Design review: a nanobody against a DUF5611 domain-containing protein

Target, a DUF5611 domain-containing protein (possibly one domain of it): MSKYLVKVRSFINGKLHEPGDEVEFVGKAGSNLELITGENAVHKEVEKEPSSEELLELDQLRDIYEEMFGERPHKNTSAKTLKEKIDERRKELGV
Starting nanobody: QVQLVESGGGLVQAGDSLRLSCAASGLSIGYFNMGWFRQAPGREREFVASINYLSVTDYGTDSVKGRFAISRDNAKNTMYLQMNSLKPEDTAVYYCAAQLRFSSYGYYDYWGQGTQVTVSS

Predicted complex (target, then binder):
């Protein structure tokens, strides 16, 4: 069983968790969790929580995506992916 | 941390041109509504120009629209204001600003410290 840092507000093991919480989890962790300890801890150190500016930019990117594509992006879509899709669409529009 | 830093201000003669720059860090300006404002001593802050994430521009008055041009370079994360045919009435501190969300109804969340533009007759 591995211990993870919650990166975004998540419902895990029947409980609501806030960013910065530590939780034990069995299974494949999503991008909402970052490995802290465990037998699978053969990778980089635990990273800091996203800043308020990073979260606000992500929200802005989601709003832009919705306006351009007519639907909300999937909640797990990264800021990088949103930027790529928005930029591709902007090129198509010449903007 | 978001920072907006204006540069390019100074003292010029009426009829001259000047280009202001707004260098940004902590946000990617290409995904935000950006704007220029100005404030002369004893007057209220005045909207000058804006550019949104689709590169649609807006200008505060017809006089500004015919003389000023807002633009940006997303690769340099920098916004510009080209000011042509400057008049003494353009004398002011010029501020760049960023609007974080659409629902802010013209409210700008981040502001630079300003750069002085003085136009002598």
């Amino acid at each position: 069983m591995s211990k993870y840092l919650v990166k975004v507000r998540s419902f895990i093991n029947g409980k609501l968790h806030e960013p910065g919480d530590e939780v034990e989890f069995v299974g494949k962790a999503g991008s909402n969790l970052e490995l802290i300890t465990g037998e699978n801890a053969v990778h980089k150190e635990v990273e800091k929580e996203p800043s308020s500016e990073e979260l606000l930019e992500l929200d802005q990117l989601r709003d832009i995506y919705e306006e351009m594509f007519g639907e909300r992006p999937h909640k797990n879509t990264s800021a990088k992916t949103l930027k790529e899709k928005i930029d591709e669409r902007r090129k198509e529009l010449g903007v | 941390q978001v920072q907006l830093v204006e540069s390019g201000g100074g003292l010029v003669q009426a009829g001259d041109s000047l280009r202001l720059s707004c260098a940004a860090s902590g946000l990617s300006i290409g995904y935000f509504n950006m704007g220029w404002f100005r404030q002369a001593p004893g007057r209220e802050r005045e909207f000058v120009a804006s550019i949104n994430y689709l590169s649609v521009t807006d200008y505060g008055t017809d006089s500004v629209k015919g003389r000023f041009a807002i633009s940006r370079d997303n690769a340099k994360n920098t916004m510009y204001l080209q000011m042509n045919s400057l008049k003494p009435e353009d004398t002011a501190v010029y501020y760049c600003a960023a609007q974080l969300r659409f629902s802010s109804y013209g409210y700008y969340d981040y502001w630079g410290q300003g750069t002085q533009v003085t136009v002598s007759s």

Residues were numbered sequentially along each chain. All structures and all changes in binding came from a structure prediction model; nothing was measured in the lab.

The site lay mostly on target helices. It mixed acidic residues (Glu53, Glu57, Asp63, Glu67, Asp87), basic ones (Lys83, Arg90) and greasy ones (Leu56, Leu61, Ile64, Met68, Ile86), with Gln60 among them and Val95 in a loop. In the starting model, binder Tyr31 in CDR1 sat against Leu61, Ile64, Lys83 and Ile86 and hydrogen-bonded to Asp87. Tyr53 in CDR2 touched Ile64 and hydrogen-bonded to Glu67. Leu100 and Phe102 in CDR3 met Leu56 and Asp63. Each variant below was compared with the template, the best design up to that point.

1. Comment attached to tyrosine 31 to phenylalanine with leucine 54 to glycine: predicted to hurt binding. The template stayed. Tyr31 had hydrogen-bonded to target Asp87, while Leu54 in CDR2 lay at the edge of contact with Met68 and Val95. The variant had no reliable placement. Phenylalanine has no hydroxyl to replace that hydrogen bond, a likely part of the loss, though the two substitutions were not separated.

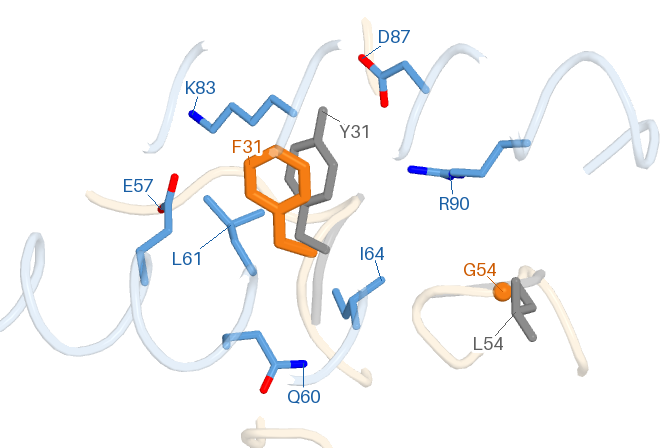
Tyrosine 31 to phenylalanine and leucine 54 to glycine, laid onto the earlier design's pose, with the old side chains gray, the new ones orange and target residues including Asp87, Lys83 and Ile64 blue. These views use one predicted model apiece and draw its polar contacts as dashes; a bond that most other predictions lack is treated as absent in the text.

2. With tyrosine 53 changed to tryptophan, binding to the target was predicted to be comparable. The template stayed. Tyr53 had touched Ile64 and hydrogen-bonded to Glu67; Trp53 touched Ile64, Glu67 and Met68 without that bond. Its backbone hydrogen bond to Arg90 remained. The whole pose shifted, and the added contact may simply have offset the lost bond.

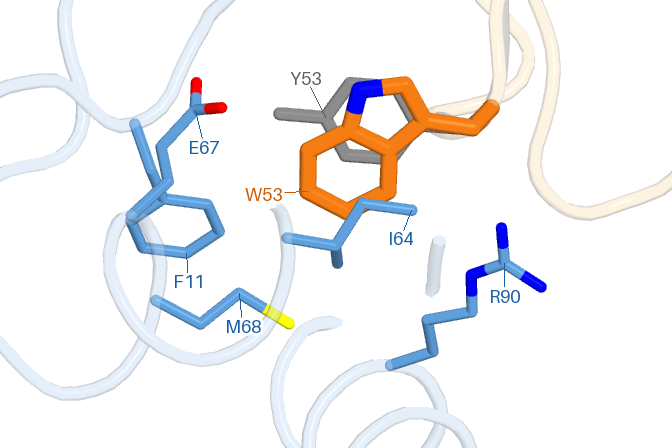
Tyrosine 53 to tryptophan, with the old binder laid onto the new pose, near target Ile64, Glu67, Met68 and Arg90.

3. As a variant of the template, tyrosine 53 to proline with leucine 54 to arginine was a weaker predicted binder of the target. The template stayed. Neither new residue could be placed with confidence, so the contacts of Tyr53 with Ile64, Glu67 and Arg90 could not be counted on. Proline lacks an aromatic ring to cover Ile64, which may have contributed; the share of arginine 54 is unknown.

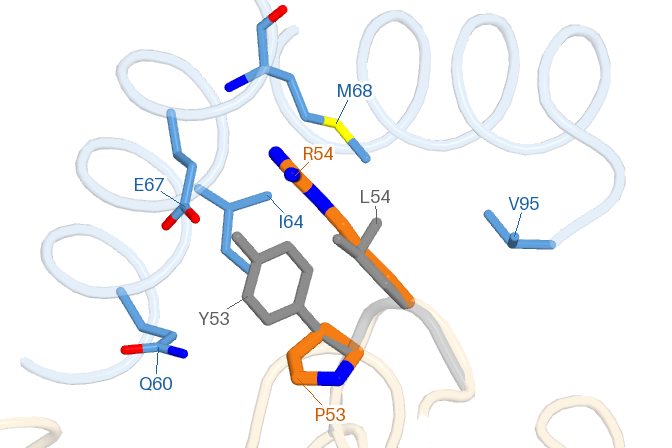
Tyrosine 53 to proline and leucine 54 to arginine, laid onto the earlier design's pose, near target Ile64, Glu67, Met68 and Val95.

4. Comment attached to glycine 30 to tyrosine with phenylalanine 102 to arginine: predicted to help binding. This variant became the template. In CDR1, Tyr30 kept the backbone hydrogen bond to Arg90 and added side-chain contact and a hydrogen bond there. In CDR3, Phe102 had only rested against Asp63, whereas Arg102 formed a salt bridge with it. Opposite charges plausibly helped, but the two substitutions were not tested apart.

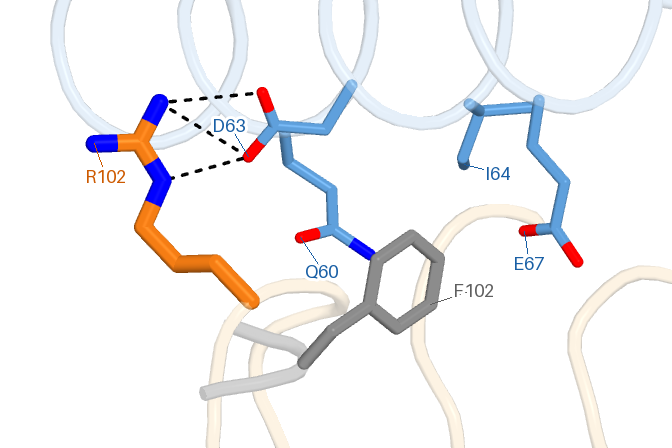
Phenylalanine 102 to arginine, near target Gln60, Asp63, Ile64 and Glu67.

5. With tyrosine 30 changed to glutamate and phenylalanine 32 to tyrosine, binding was predicted to be better. This variant became the template. Glu30 exchanged the tyrosine's contacts for a salt bridge with Arg90, despite sitting near the like-charged Asp87. Tyr32 still covered Gln60, gave up Leu56 and gained a hydrogen bond to Glu57. The added polar pairings may explain the gain, which belongs to the pair.

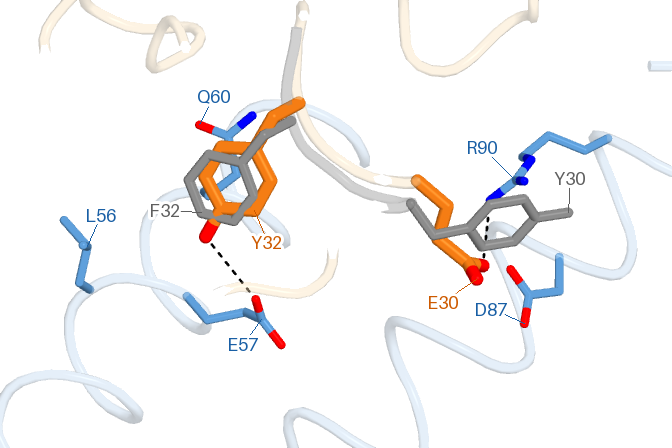
Tyrosine 30 to glutamate and phenylalanine 32 to tyrosine, near target Leu56, Glu57, Gln60, Asp87 and Arg90.

6. As a variant of the template, glutamine 99 to leucine was a weaker predicted binder. The template stayed. Gln99 in CDR3 had made only marginal contact with Gln60, and Leu99 made no lasting contact. Elsewhere, Ser28 lost a hydrogen bond to Glu57 and Arg101 lost its contact with Asp63, while Val2 gained a backbone hydrogen bond to Glu53. Why this residue should have caused those changes was not clear from the contacts.

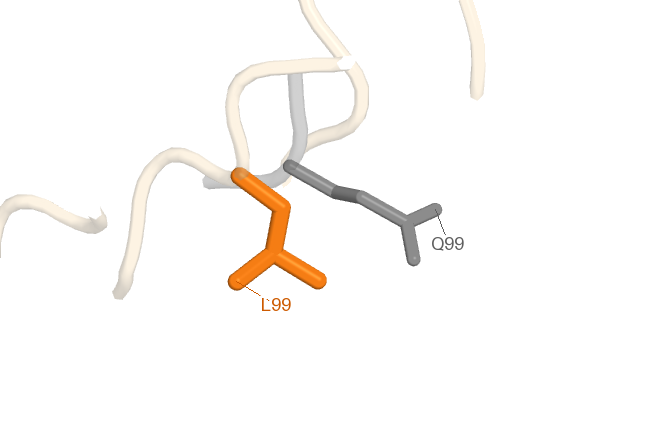
Glutamine 99 to leucine, with no target residue close enough to be drawn.

7. Comment attached to tyrosine 32 to threonine: predicted to hurt binding badly. The template stayed. Tyr32 had hydrogen-bonded to Glu57 and lain against Gln60; Thr32 had no dependable position. Threonine keeps a hydroxyl but is much smaller and has no ring, so lost reach and surface are the likely reason.

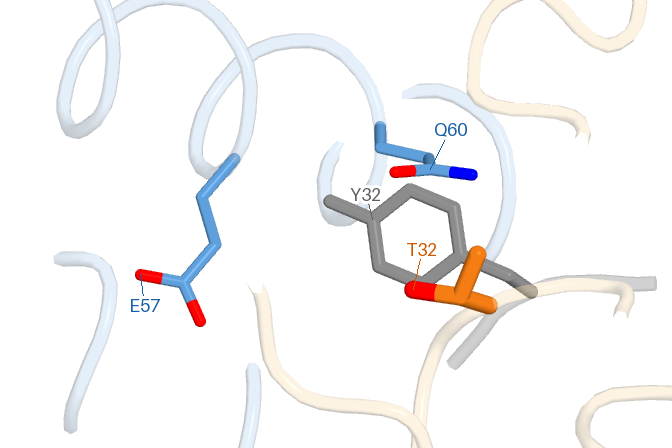
Tyrosine 32 to threonine, near target Glu57 and Gln60.

8. With glycine 26 changed to lysine, binding was predicted to be better. This variant became the template. Gly26, at the start of CDR1, had scarcely met Glu53. Lys26 lay against it, and Tyr32 also came into contact with Glu57. The probable reason is size: glycine has no side chain with which to cover Glu53.

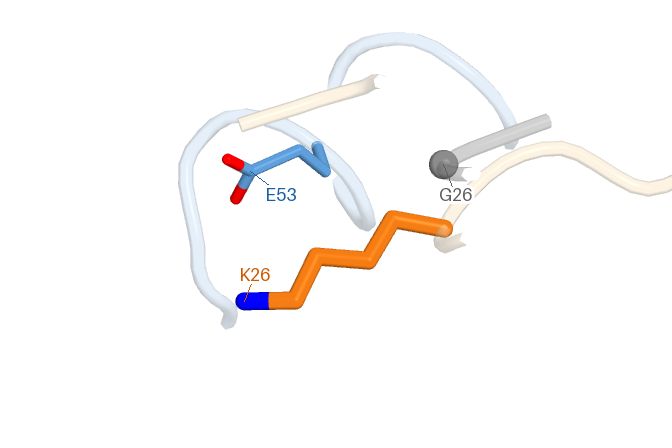
Glycine 26 to lysine, near target Glu53.

9. As a variant of the template, tyrosine 31 to arginine with tyrosine 53 to lysine was a far weaker predicted binder. The template stayed. Tyr31 had bridged Leu61, Lys83, Ile86 and Asp87, and Tyr53 had covered Ile64, Glu67 and Met68. With both rings gone, neither replacement was placed with confidence. Two aromatic surfaces exchanged for flexible charged chains may account for the drop, but the pair leaves the blame undivided.

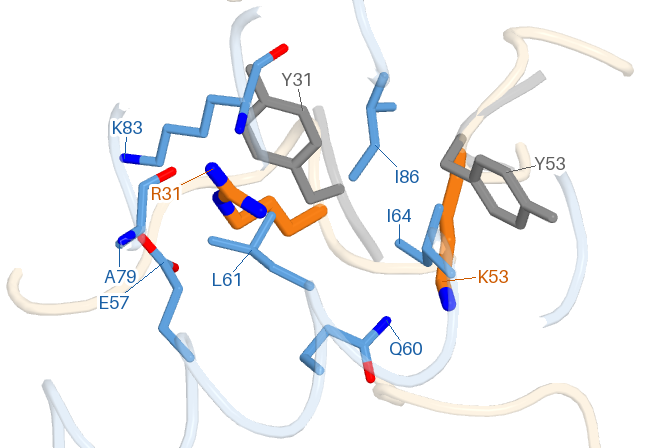
Tyrosine 31 to arginine and tyrosine 53 to lysine, laid onto the earlier design's pose, near target Leu61, Ile64, Lys83 and Ile86.

10. Comment attached to tyrosine 53 to asparagine: predicted to hurt binding badly. The template stayed. This substitution was made alone, so the loss belonged to position 53. Tyr53's contacts with Ile64, Glu67 and Met68 gave way to an uncertain placement. Asparagine is small and polar, probably too small to cover that patch.

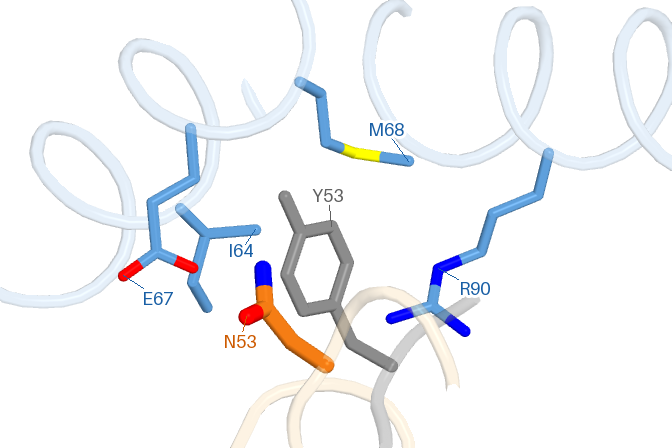
Tyrosine 53 to asparagine, near target Ile64, Glu67, Met68 and Arg90.

11. With leucine 100 changed to histidine, binding was predicted to be much poorer. The template stayed. Leu100 in CDR3 had rested on target Leu56, one greasy side chain against another. His100 found no trustworthy position, perhaps because its more polar ring suits that neighbor less well.

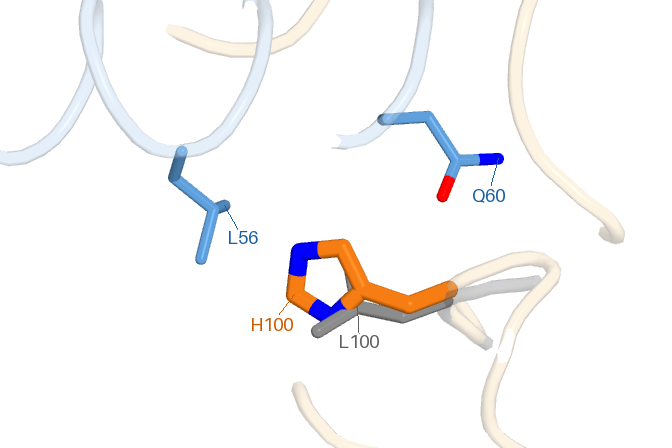
Leucine 100 to histidine, laid onto the earlier design's pose, near target Leu56 and Gln60.

12. As a variant of the template, tyrosine 53 to tryptophan was a stronger predicted binder. This variant became the template. Trp53 kept Ile64, Glu67 and the backbone hydrogen bond to Arg90, but gave up the side-chain hydrogen bond to Glu67 and the contact with Met68. Leu54 took up Met68, Leu100 reached Gln60 and Arg101 reached Ile64. The larger ring may have favored this rearrangement; the same substitution had made no clear difference in the starting design, so its surroundings seem to matter.

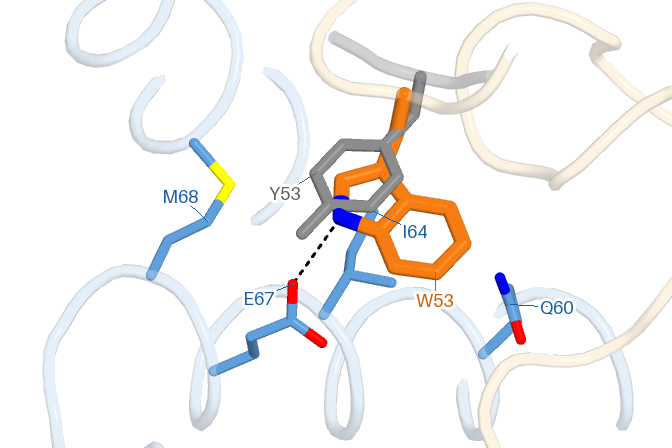
Tyrosine 53 to tryptophan, near target Gln60, Ile64, Glu67 and Met68.

13. Comment attached to tryptophan 53 to valine: predicted to hurt binding badly. The template stayed. Trp53 had covered Ile64 and Glu67, and Val53 could not be placed reliably. Valine is greasy but small, which suggests that the position needs breadth as well as greasiness.

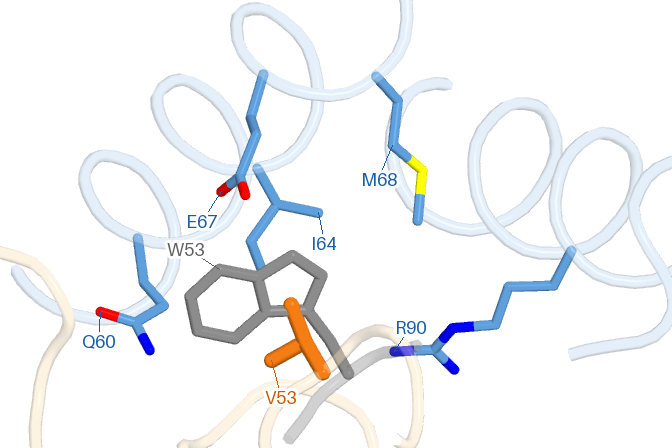
Tryptophan 53 to valine, near target Gln60, Ile64, Glu67, Met68 and Arg90.

14. With leucine 100 changed to valine, binding was predicted to be much poorer. The template stayed. Leu100 had rested on Gln60, while Val100 held no lasting contact. Gln1 and Ser28 also lost backbone hydrogen bonds to Glu53 and Glu57, and Lys26 left Glu53. Valine's shorter side chain may not reach far enough.

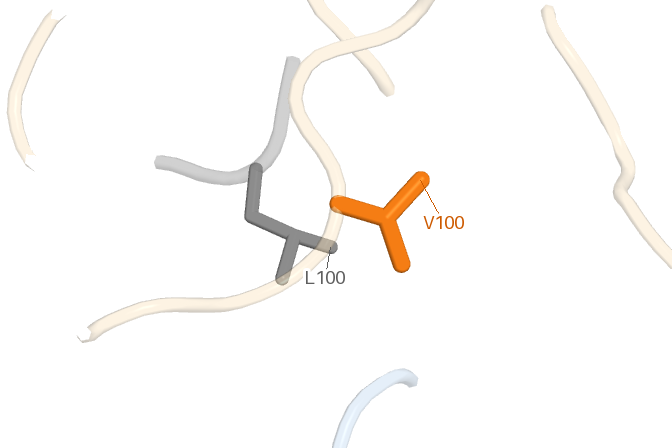
Leucine 100 to valine, with the old binder laid onto the new pose and no target residue close enough to be drawn.

15. As a variant of the template, lysine 26 to asparagine was an equally effective predicted binder. The template stayed. Both side chains lay against Glu53. Asparagine carries no charge, so contact there probably mattered more than lysine's positive charge.

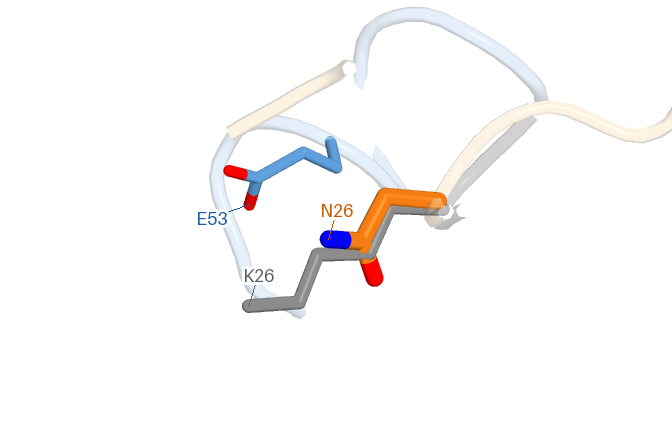
Lysine 26 to asparagine, near target Glu53.

16. Comment attached to leucine 27 to isoleucine: predicted not to matter for binding. The template stayed. Leu27 in CDR1 had only grazed Glu57; Ile27 grazed Leu56 as well, and Tyr32 gained contact with Leu56. The two side chains are alike in size and greasiness, which fits the small effect.

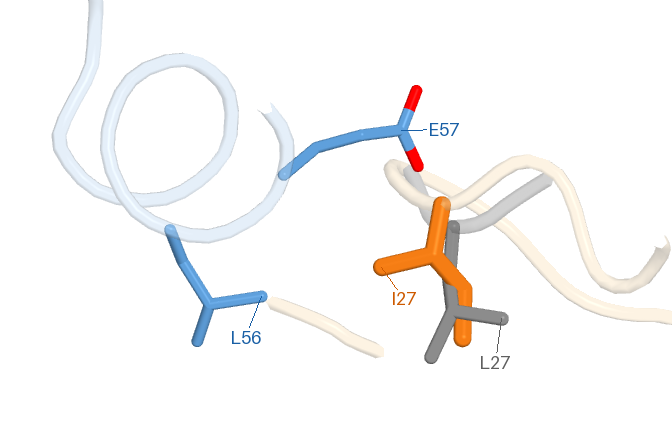
Leucine 27 to isoleucine, near target Leu56 and Glu57.

The best design was therefore the variant from paragraph 12, predicted to bind far better than the starting nanobody. It carried Lys26, Glu30, Tyr32, Trp53 and Arg102.

Best design: QVQLVESGGGLVQAGDSLRLSCAASKLSIEYYNMGWFRQAPGREREFVASINWLSVTDYGTDSVKGRFAISRDNAKNTMYLQMNSLKPEDTAVYYCAAQLRRSSYGYYDYWGQGTQVTVSS

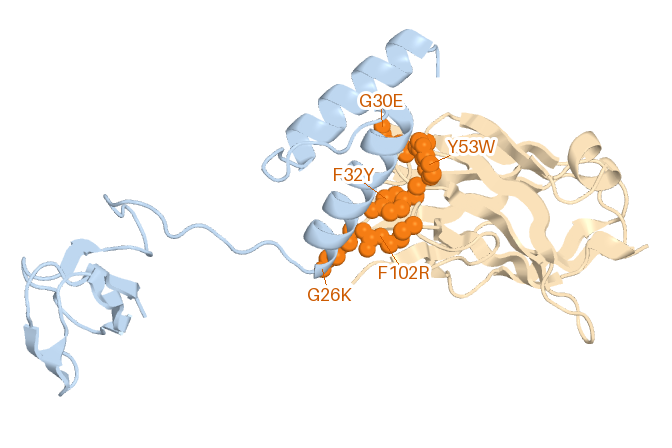
The whole complex, with the target pale blue, the binder pale orange and the side chains that differ from the start shown as orange spheres.

For this target, the predictions favored a broad aromatic residue at position 53, set against Ile64 and Glu67. Tryptophan was best in the later template, tyrosine served in the earlier ones, and asparagine and valine each failed alone. Position 32 favored tyrosine over threonine, to meet Glu57 and Gln60. Position 100 favored leucine; histidine and valine both cost a great deal. Position 26 needed a side chain that touches Glu53, whether lysine or asparagine.

Charge pairing looked useful at two places: glutamate 30 with Arg90, and arginine 102 with Asp63. Both arrived alongside other substitutions, so their separate worth is unproven. Tyr31 made the widest set of contacts and is best kept, though it was only ever changed together with another residue. The same doubt covers glycine and arginine at position 54, where leucine reached Met68 in the best design. Gln99 is also better left alone, for reasons the contacts do not show. Above all, the predictions advise against small side chains at positions 32 and 53.